# Minibinder design against a Clostridium DUF5082 domain-containing protein

Target, a DUF5082 domain-containing protein from Clostridium: MSHKSIMRQIRKYEKLKSETEEELKIYEKRLENLLAFKARFISGKEEFDYNINHRRVRAENVGSMSKHIKSGQAYCKGMLEDLTGEKYQMAVKNINSISESIEIVIKCLEEKIEDLKAQIAEYDRIIEDLYDELDRDDD

Starting binder: SDKEEAKKIGKELKKKLDSGDLSPTQATAIKLAIEVLDDFEDIDDDDGSDYFNGILEAIFEYAKILLKVFE

Here is the predicted structure of the unmutated complex.
Amino acid sequence: MSHKSIMRQIRKYEKLKSETEEELKIYEKRLENLLAFKARFISGKEEFDYNINHRRVRAENVGSMSKHIKSGQAYCKGMLEDLTGEKYQMAVKNINSISESIEIVIKCLEEKIEDLKAQIAEYDRIIEDLYDELDRDDD
Amino acid sequence: SDKEEAKKIGKELKKKLDSGDLSPTQATAIKLAIEVLDDFEDIDDDDGSDYFNGILEAIFEYAKILLKVFE
């Protein structure tokens, strides 16, 4: 190939590399944002667990202190059912579903990032080979 | 309201799912979020659920992140 043709191909792959590097930055930022969110979500889950456990212990203490008082026993029973029953189980299920979704998306983003890095490395190899060809075609 | 926001976000996620542009793995992630938002639409705002509010806000934030990621 002529020097002019080789230089044209070098410019082509340098442009493709630059565009892929821009895309890589976008996906790295998306992953960074999602990991920051995951950390906040874990903290929120821990706070939820703490609040439920604290309220459960409090309701049990009211029940123990009001053993012979029907209104205190009814309050304790109602509170414990709200804190350990259907609503609690739905909340746990929903938290676990969101946790599963987060992990899936993290993996998708990581795979995309690795694919983009592999593309950049391939463009670098092609450009290097084109510069080597340019040197061999030297006058 | 929170119910109206959940419905709006859920509809947008359903549109992404129906677009056909998602891998099965990506679709699974979105379906999980949709199911959670649908469950939330049925929750009564007036019960003693103040301790769920932090998790609810996180669920809304996550759904918005999903819309961005799959843009």

All structures and binding outcomes here are computed predictions, with no affinity experiments behind them.

Candidate 1. L32Q replaced a leucine in the binder's second helix that lay against the target's Ser97, Glu100 and Ser101. The mutation left the predicted interaction essentially undisturbed, and the starting design remained the baseline. Gln32 lost Ser97 but hydrogen-bonded to Glu100 and the Ser101 backbone. On this polar patch, the new bonds may have offset the lost hydrophobic contact.

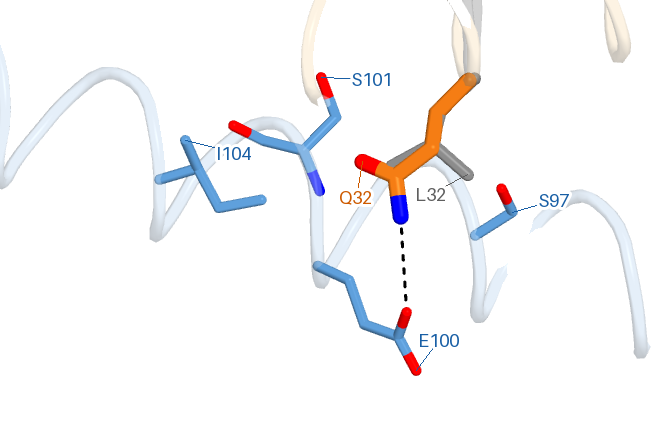
L32Q with target Ser97, Glu100, Ser101 and Ile104, showing the old side chain in gray, the new in orange and the target's residues in blue. Each close-up shows one of several predicted models, with close polar atoms joined by dashes; the text counts only contacts that most of the models share.

Candidate 2. Y51D removed a tyrosine in the binder's third helix that touched target Ile52 and Arg55. The expected effect on affinity was detrimental. Asp51 met the target's Phe48, hydrogen-bonded to Asn51 and paired with Arg55, while binder Asp47 lost its salt bridge to target Lys87. The new polar contacts apparently could not repay the loss of both ring and bridge.

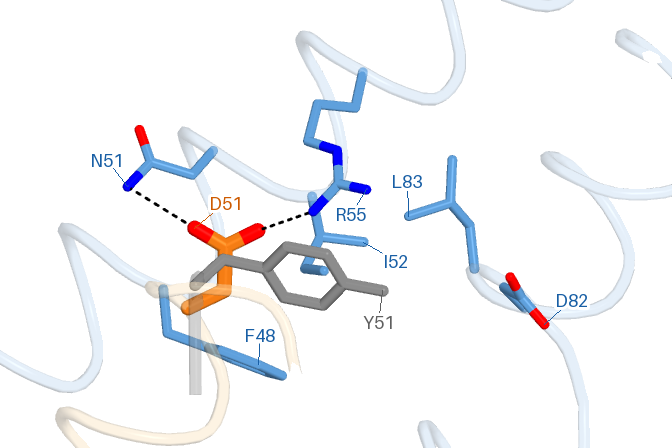
Y51D with target Phe48, Asn51, Ile52, Arg55, Asp82 and Leu83.

Candidate 3. V69I enlarged a valine in the binder's fourth helix that touched target Leu109 and hydrogen-bonded through its backbone to Arg30. The predicted binding verdict was neutral. Ile69 kept both interactions and added packing against Arg30 and Val105, suggesting room for another carbon but little reward for it.

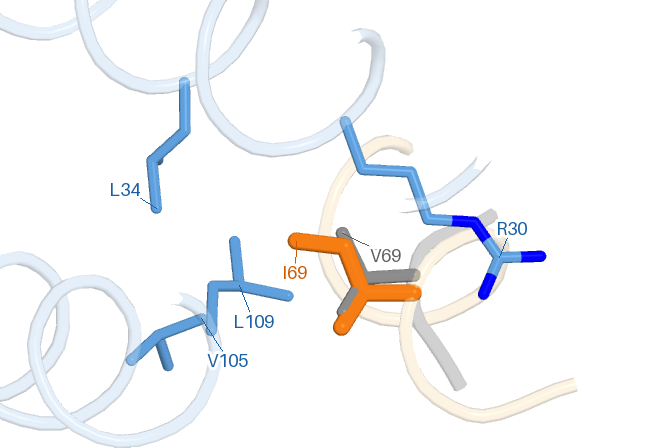
V69I with target Arg30, Leu34, Val105 and Leu109.

Candidate 4. E61L changed a fourth-helix glutamate that rested on target Phe37 and formed a salt bridge with Arg40. The mutation undermined the modelled interaction. Leu61 retained only Phe37, so the missing charge pair was the likely cost.

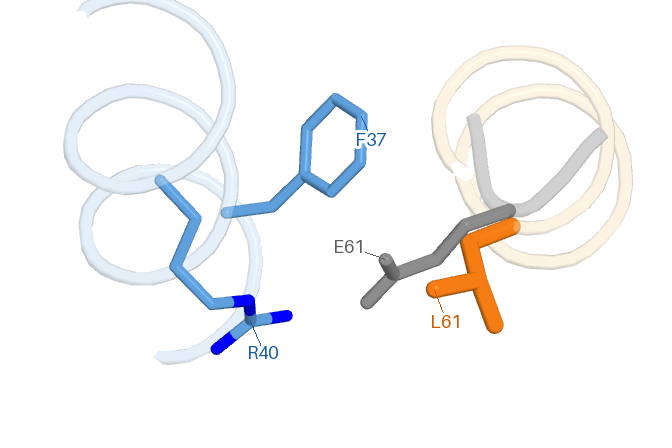
E61L with target Phe37 and Arg40.

Candidate 5. L32V shortened the binder leucine lying on target Ser97, Glu100 and Ser101. Predicted affinity suffered. Val32 no longer reached Glu100, and binder Ala29 lost contact with target Ile104. Shorter reach and valine's weaker preference for helices may both have contributed.

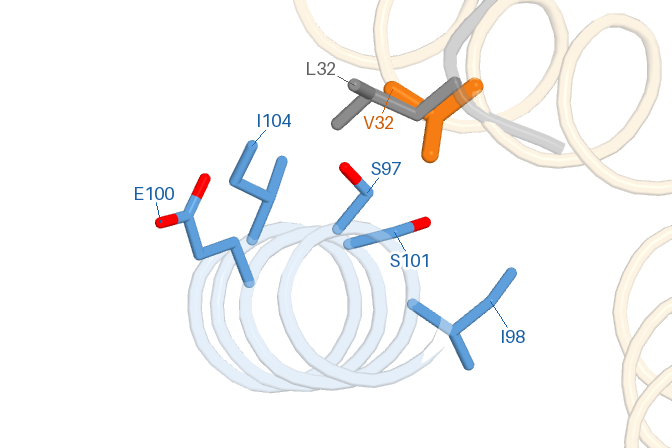
L32V with target Ser97, Ile98, Glu100, Ser101 and Ile104.

Candidate 6. L32P put proline in place of the same leucine, beside target Ser97, Glu100 and Ser101. The computed verdict on binding was unfavorable. Pro32 also fell short of Glu100, and binder Val69 lost its hydrogen bond to target Arg30. Proline lacks a backbone NH and may have strained the helix.

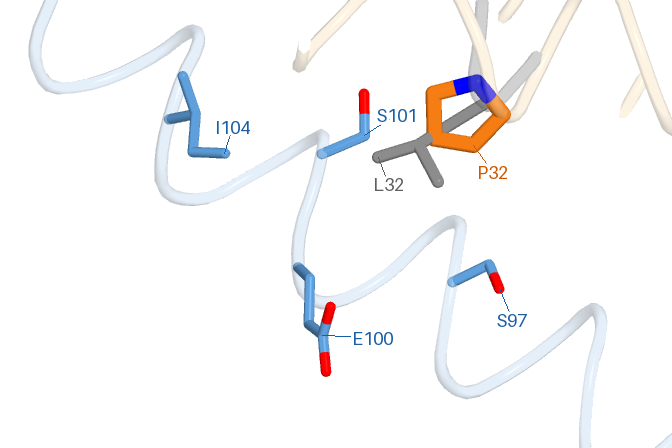
L32P with target Ser97, Glu100, Ser101 and Ile104.

Candidate 7. L32F gave that position an aromatic ring where leucine had covered target Ser97, Glu100 and Ser101. The predicted interaction weakened. Phe32 kept those partners and added Ile104, so the contacts did not explain the decline. A rigid ring may have fitted less comfortably than leucine or glutamine.

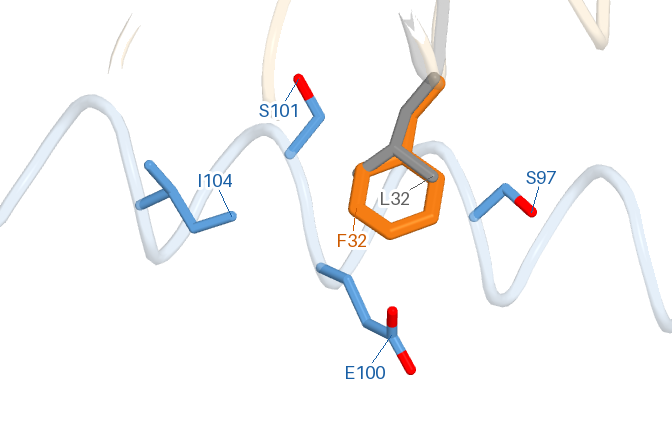
L32F with target Ser97, Glu100, Ser101 and Ile104.

Candidate 8. I55M exchanged an isoleucine in the binder's fourth helix that touched target Phe48 and Ile95. The expected effect on affinity was beneficial, and this design became the baseline. Met55 kept Ile95 and traded Phe48 for Asn94, while binder Val69 gained target Val105. A flexible, unbranched side chain may have settled more easily between the target's helices.

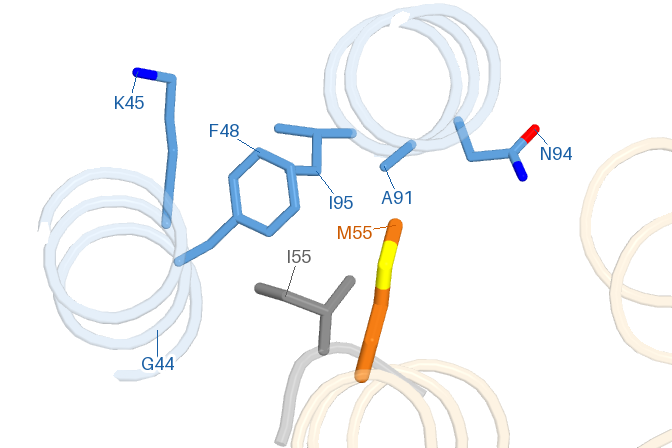
I55M with target Gly44, Lys45, Phe48, Ala91, Asn94 and Ile95.

Candidate 9. L32Q was tried again, now alongside Met55, with binder Leu32 still on target Ser97, Glu100 and Ser101. The predicted verdict was neutral, and the baseline kept its leucine. Gln32 again hydrogen-bonded to Glu100 and the Ser101 backbone, consistent with an even exchange of packing for polar contact.

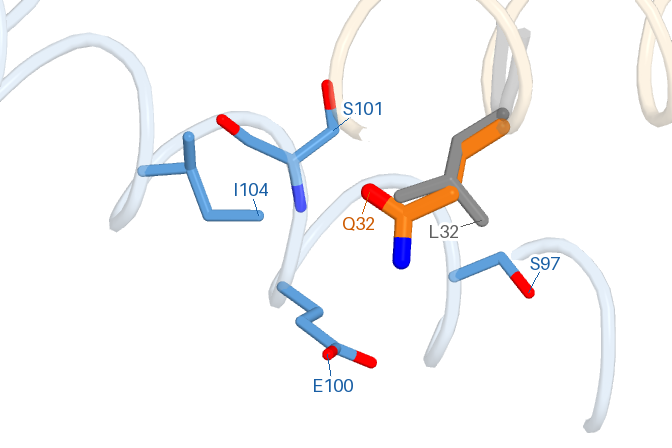
L32Q in the Met55 design, with target Ser97, Glu100, Ser101 and Ile104.

Candidate 10. T25K lengthened a threonine in the binder's second helix that only grazed target Ile104 and Cys108. The modelled interaction stayed about the same, and the mutation was not retained. Lys25 formed a salt bridge with target Glu111, but at the interface's edge, competition from water probably made that pair worth little.

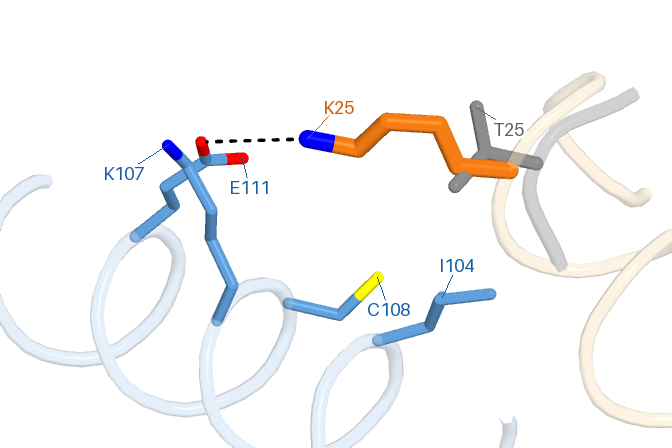
T25K with target Ile104, Lys107, Cys108 and Glu111.

Candidate 11. V36M replaced a second-helix valine seated against target Asn94 and Ile98. The predicted effect on affinity was severely detrimental. Met36 kept Ile98 but shifted from Asn94 to Ser97, and binder Thr28, Leu32 and Asp39 lost their respective contacts with target Ile104, Ser97 and Asn94. Losses along the helix suggested that the longer side chain pushed it out of position.

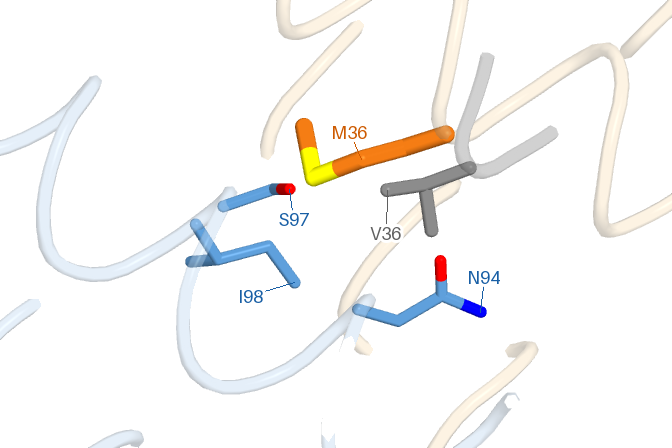
V36M with target Asn94, Ser97 and Ile98.

Candidate 12. Y62L removed a fourth-helix tyrosine that nestled among target Leu34, Phe37, Ile98, Ser101 and Ile102, hydrogen-bonding to Ser101 and to the backbone of Ser101 and Ile102. The computed binding verdict was strongly unfavorable. Leu62 reached only Phe37 and Ile98 and made none of those bonds. It probably left much of a largely hydrophobic pocket empty.

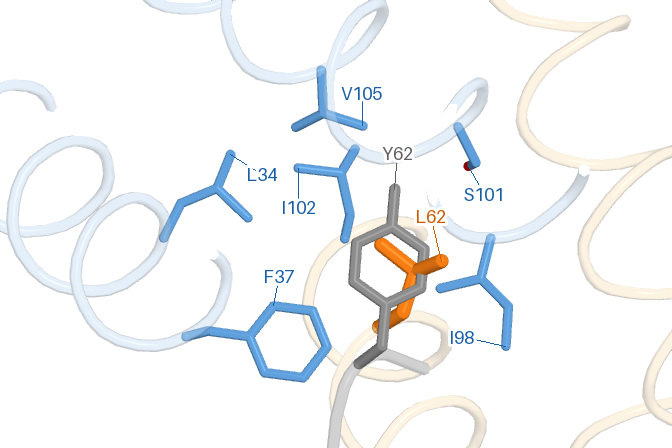
Y62L with target Leu34, Phe37, Ile98, Ser101, Ile102 and Val105.

Candidate 13. D39K reversed the charge of a second-helix aspartate that touched target Met90 and Asn94 and paired with Lys93. The predicted interaction was undermined. Lys39 kept Met90 but placed its positive charge near Lys93, probably turning attraction into repulsion.

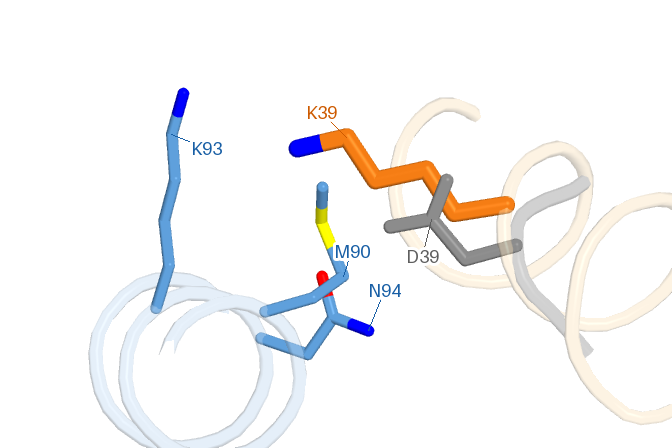
D39K with target Met90, Lys93 and Asn94.

Candidate 14. A58L enlarged a fourth-helix alanine that touched only target Phe37 in the baseline. Expected affinity improved, and the design carrying both Met55 and Leu58 became the baseline. Leu58 spanned Phe37 and Phe41, while binder Met55 gained target Gly44, Lys45 and Phe48. Better filling of this aromatic surface apparently outweighed some contacts lost along the binder's second helix.

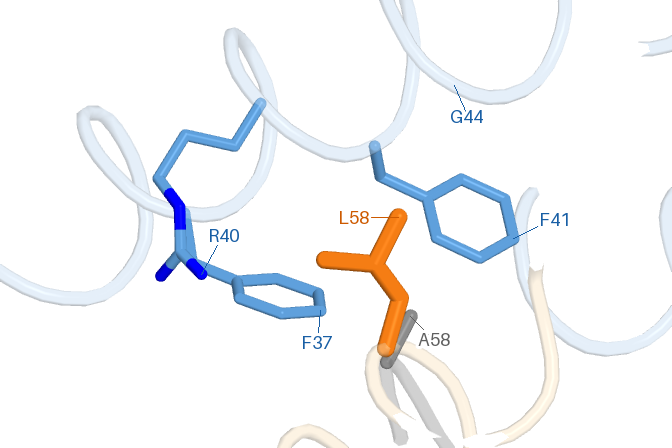
A58L with target Phe37, Arg40, Phe41 and Gly44.

Candidate 15. L58Y swapped the new leucine, lying against target Phe37 and Phe41, for tyrosine. The predicted verdict was neutral, so Leu58 stayed. Tyr58 kept both phenylalanines and extended to Arg40 and Gly44. Leucine had probably already captured most of the benefit of added bulk.

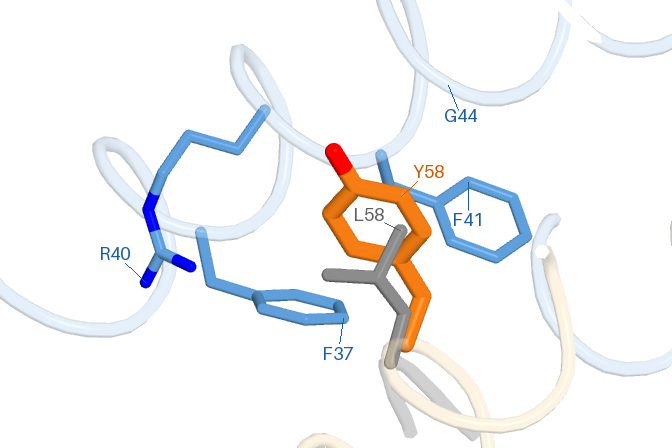
L58Y with target Phe37, Arg40, Phe41 and Gly44.

Candidate 16. L66Y replaced a fourth-helix leucine that made only marginal contact with target Ser101 and Val105. The mutation badly undermined the predicted interaction. No reliable bound arrangement emerged, so new contacts could not be assigned. The ring may have crowded the interface or disturbed the binder's own core.

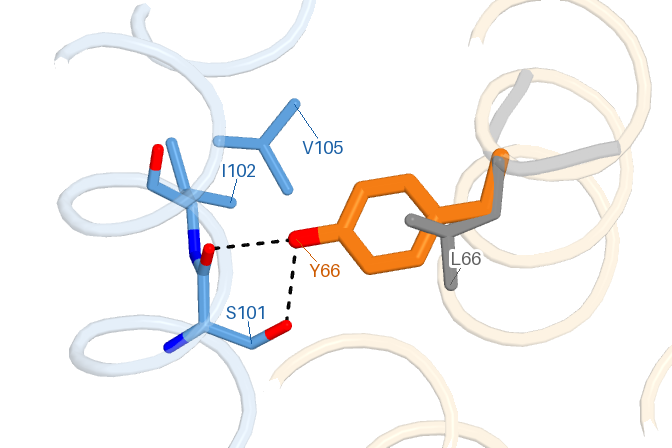
L66Y with target Ser101, Ile102 and Val105.

Candidate 17. Y62F removed the hydroxyl from the binder tyrosine that sat among target Leu34, Phe37, Ile98, Ser101 and Ile102 and hydrogen-bonded to the last two. Little effect on affinity was predicted, and the baseline kept Tyr62. Phe62 lost the hydrogen bonds but preserved all the packing. Set beside Y62L, this suggested that the ring mattered much more than the hydroxyl.

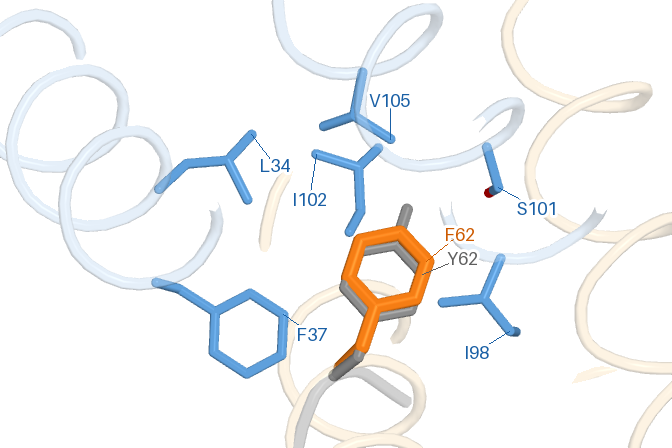
Y62F with target Leu34, Phe37, Ile98, Ser101, Ile102 and Val105.

The best design was candidate 14, carrying I55M and A58L. It was predicted to bind far better than the starting design, with a confidently modelled interface.

Final binder: SDKEEAKKIGKELKKKLDSGDLSPTQATAIKLAIEVLDDFEDIDDDDGSDYFNGMLELIFEYAKILLKVFE

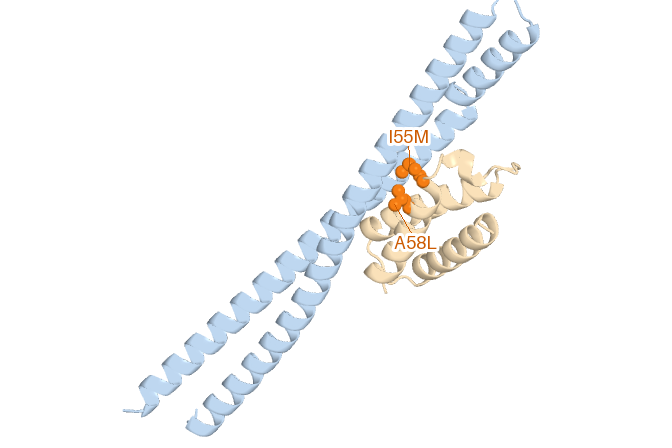
The whole final complex, with the target in pale blue, the binder in pale orange and the side chains that differ from the start as orange spheres.

Overall, the predictions favored a binder whose fourth helix filled the target's hydrophobic surface. Binder position 62 needed an aromatic ring, tyrosine or phenylalanine, among target Leu34, Phe37, Ile98 and Ile102. Position 58 did better with leucine or tyrosine than alanine against Phe37 and Phe41, and position 55 preferred methionine to isoleucine near Phe48 and Ile95.

On the second helix, the predictions favored compact valine at binder position 36 against target Ile98, and leucine or glutamine at 32 beside Glu100 and Ser101. They also favored keeping binder Glu61 opposite target Arg40, along with binder Tyr51 and Asp39, although Asp39 hydrogen-bonded to target Asn94 in the final model instead of pairing with Lys93.

The changes to avoid, by these predictions, were above all methionine at binder position 36, leucine at 62 and tyrosine at 66, followed by valine, proline or phenylalanine at 32, lysine at 39, aspartate at 51 and leucine at 61. Extra peripheral contacts from positions 25 and 69 brought no clear predicted gain.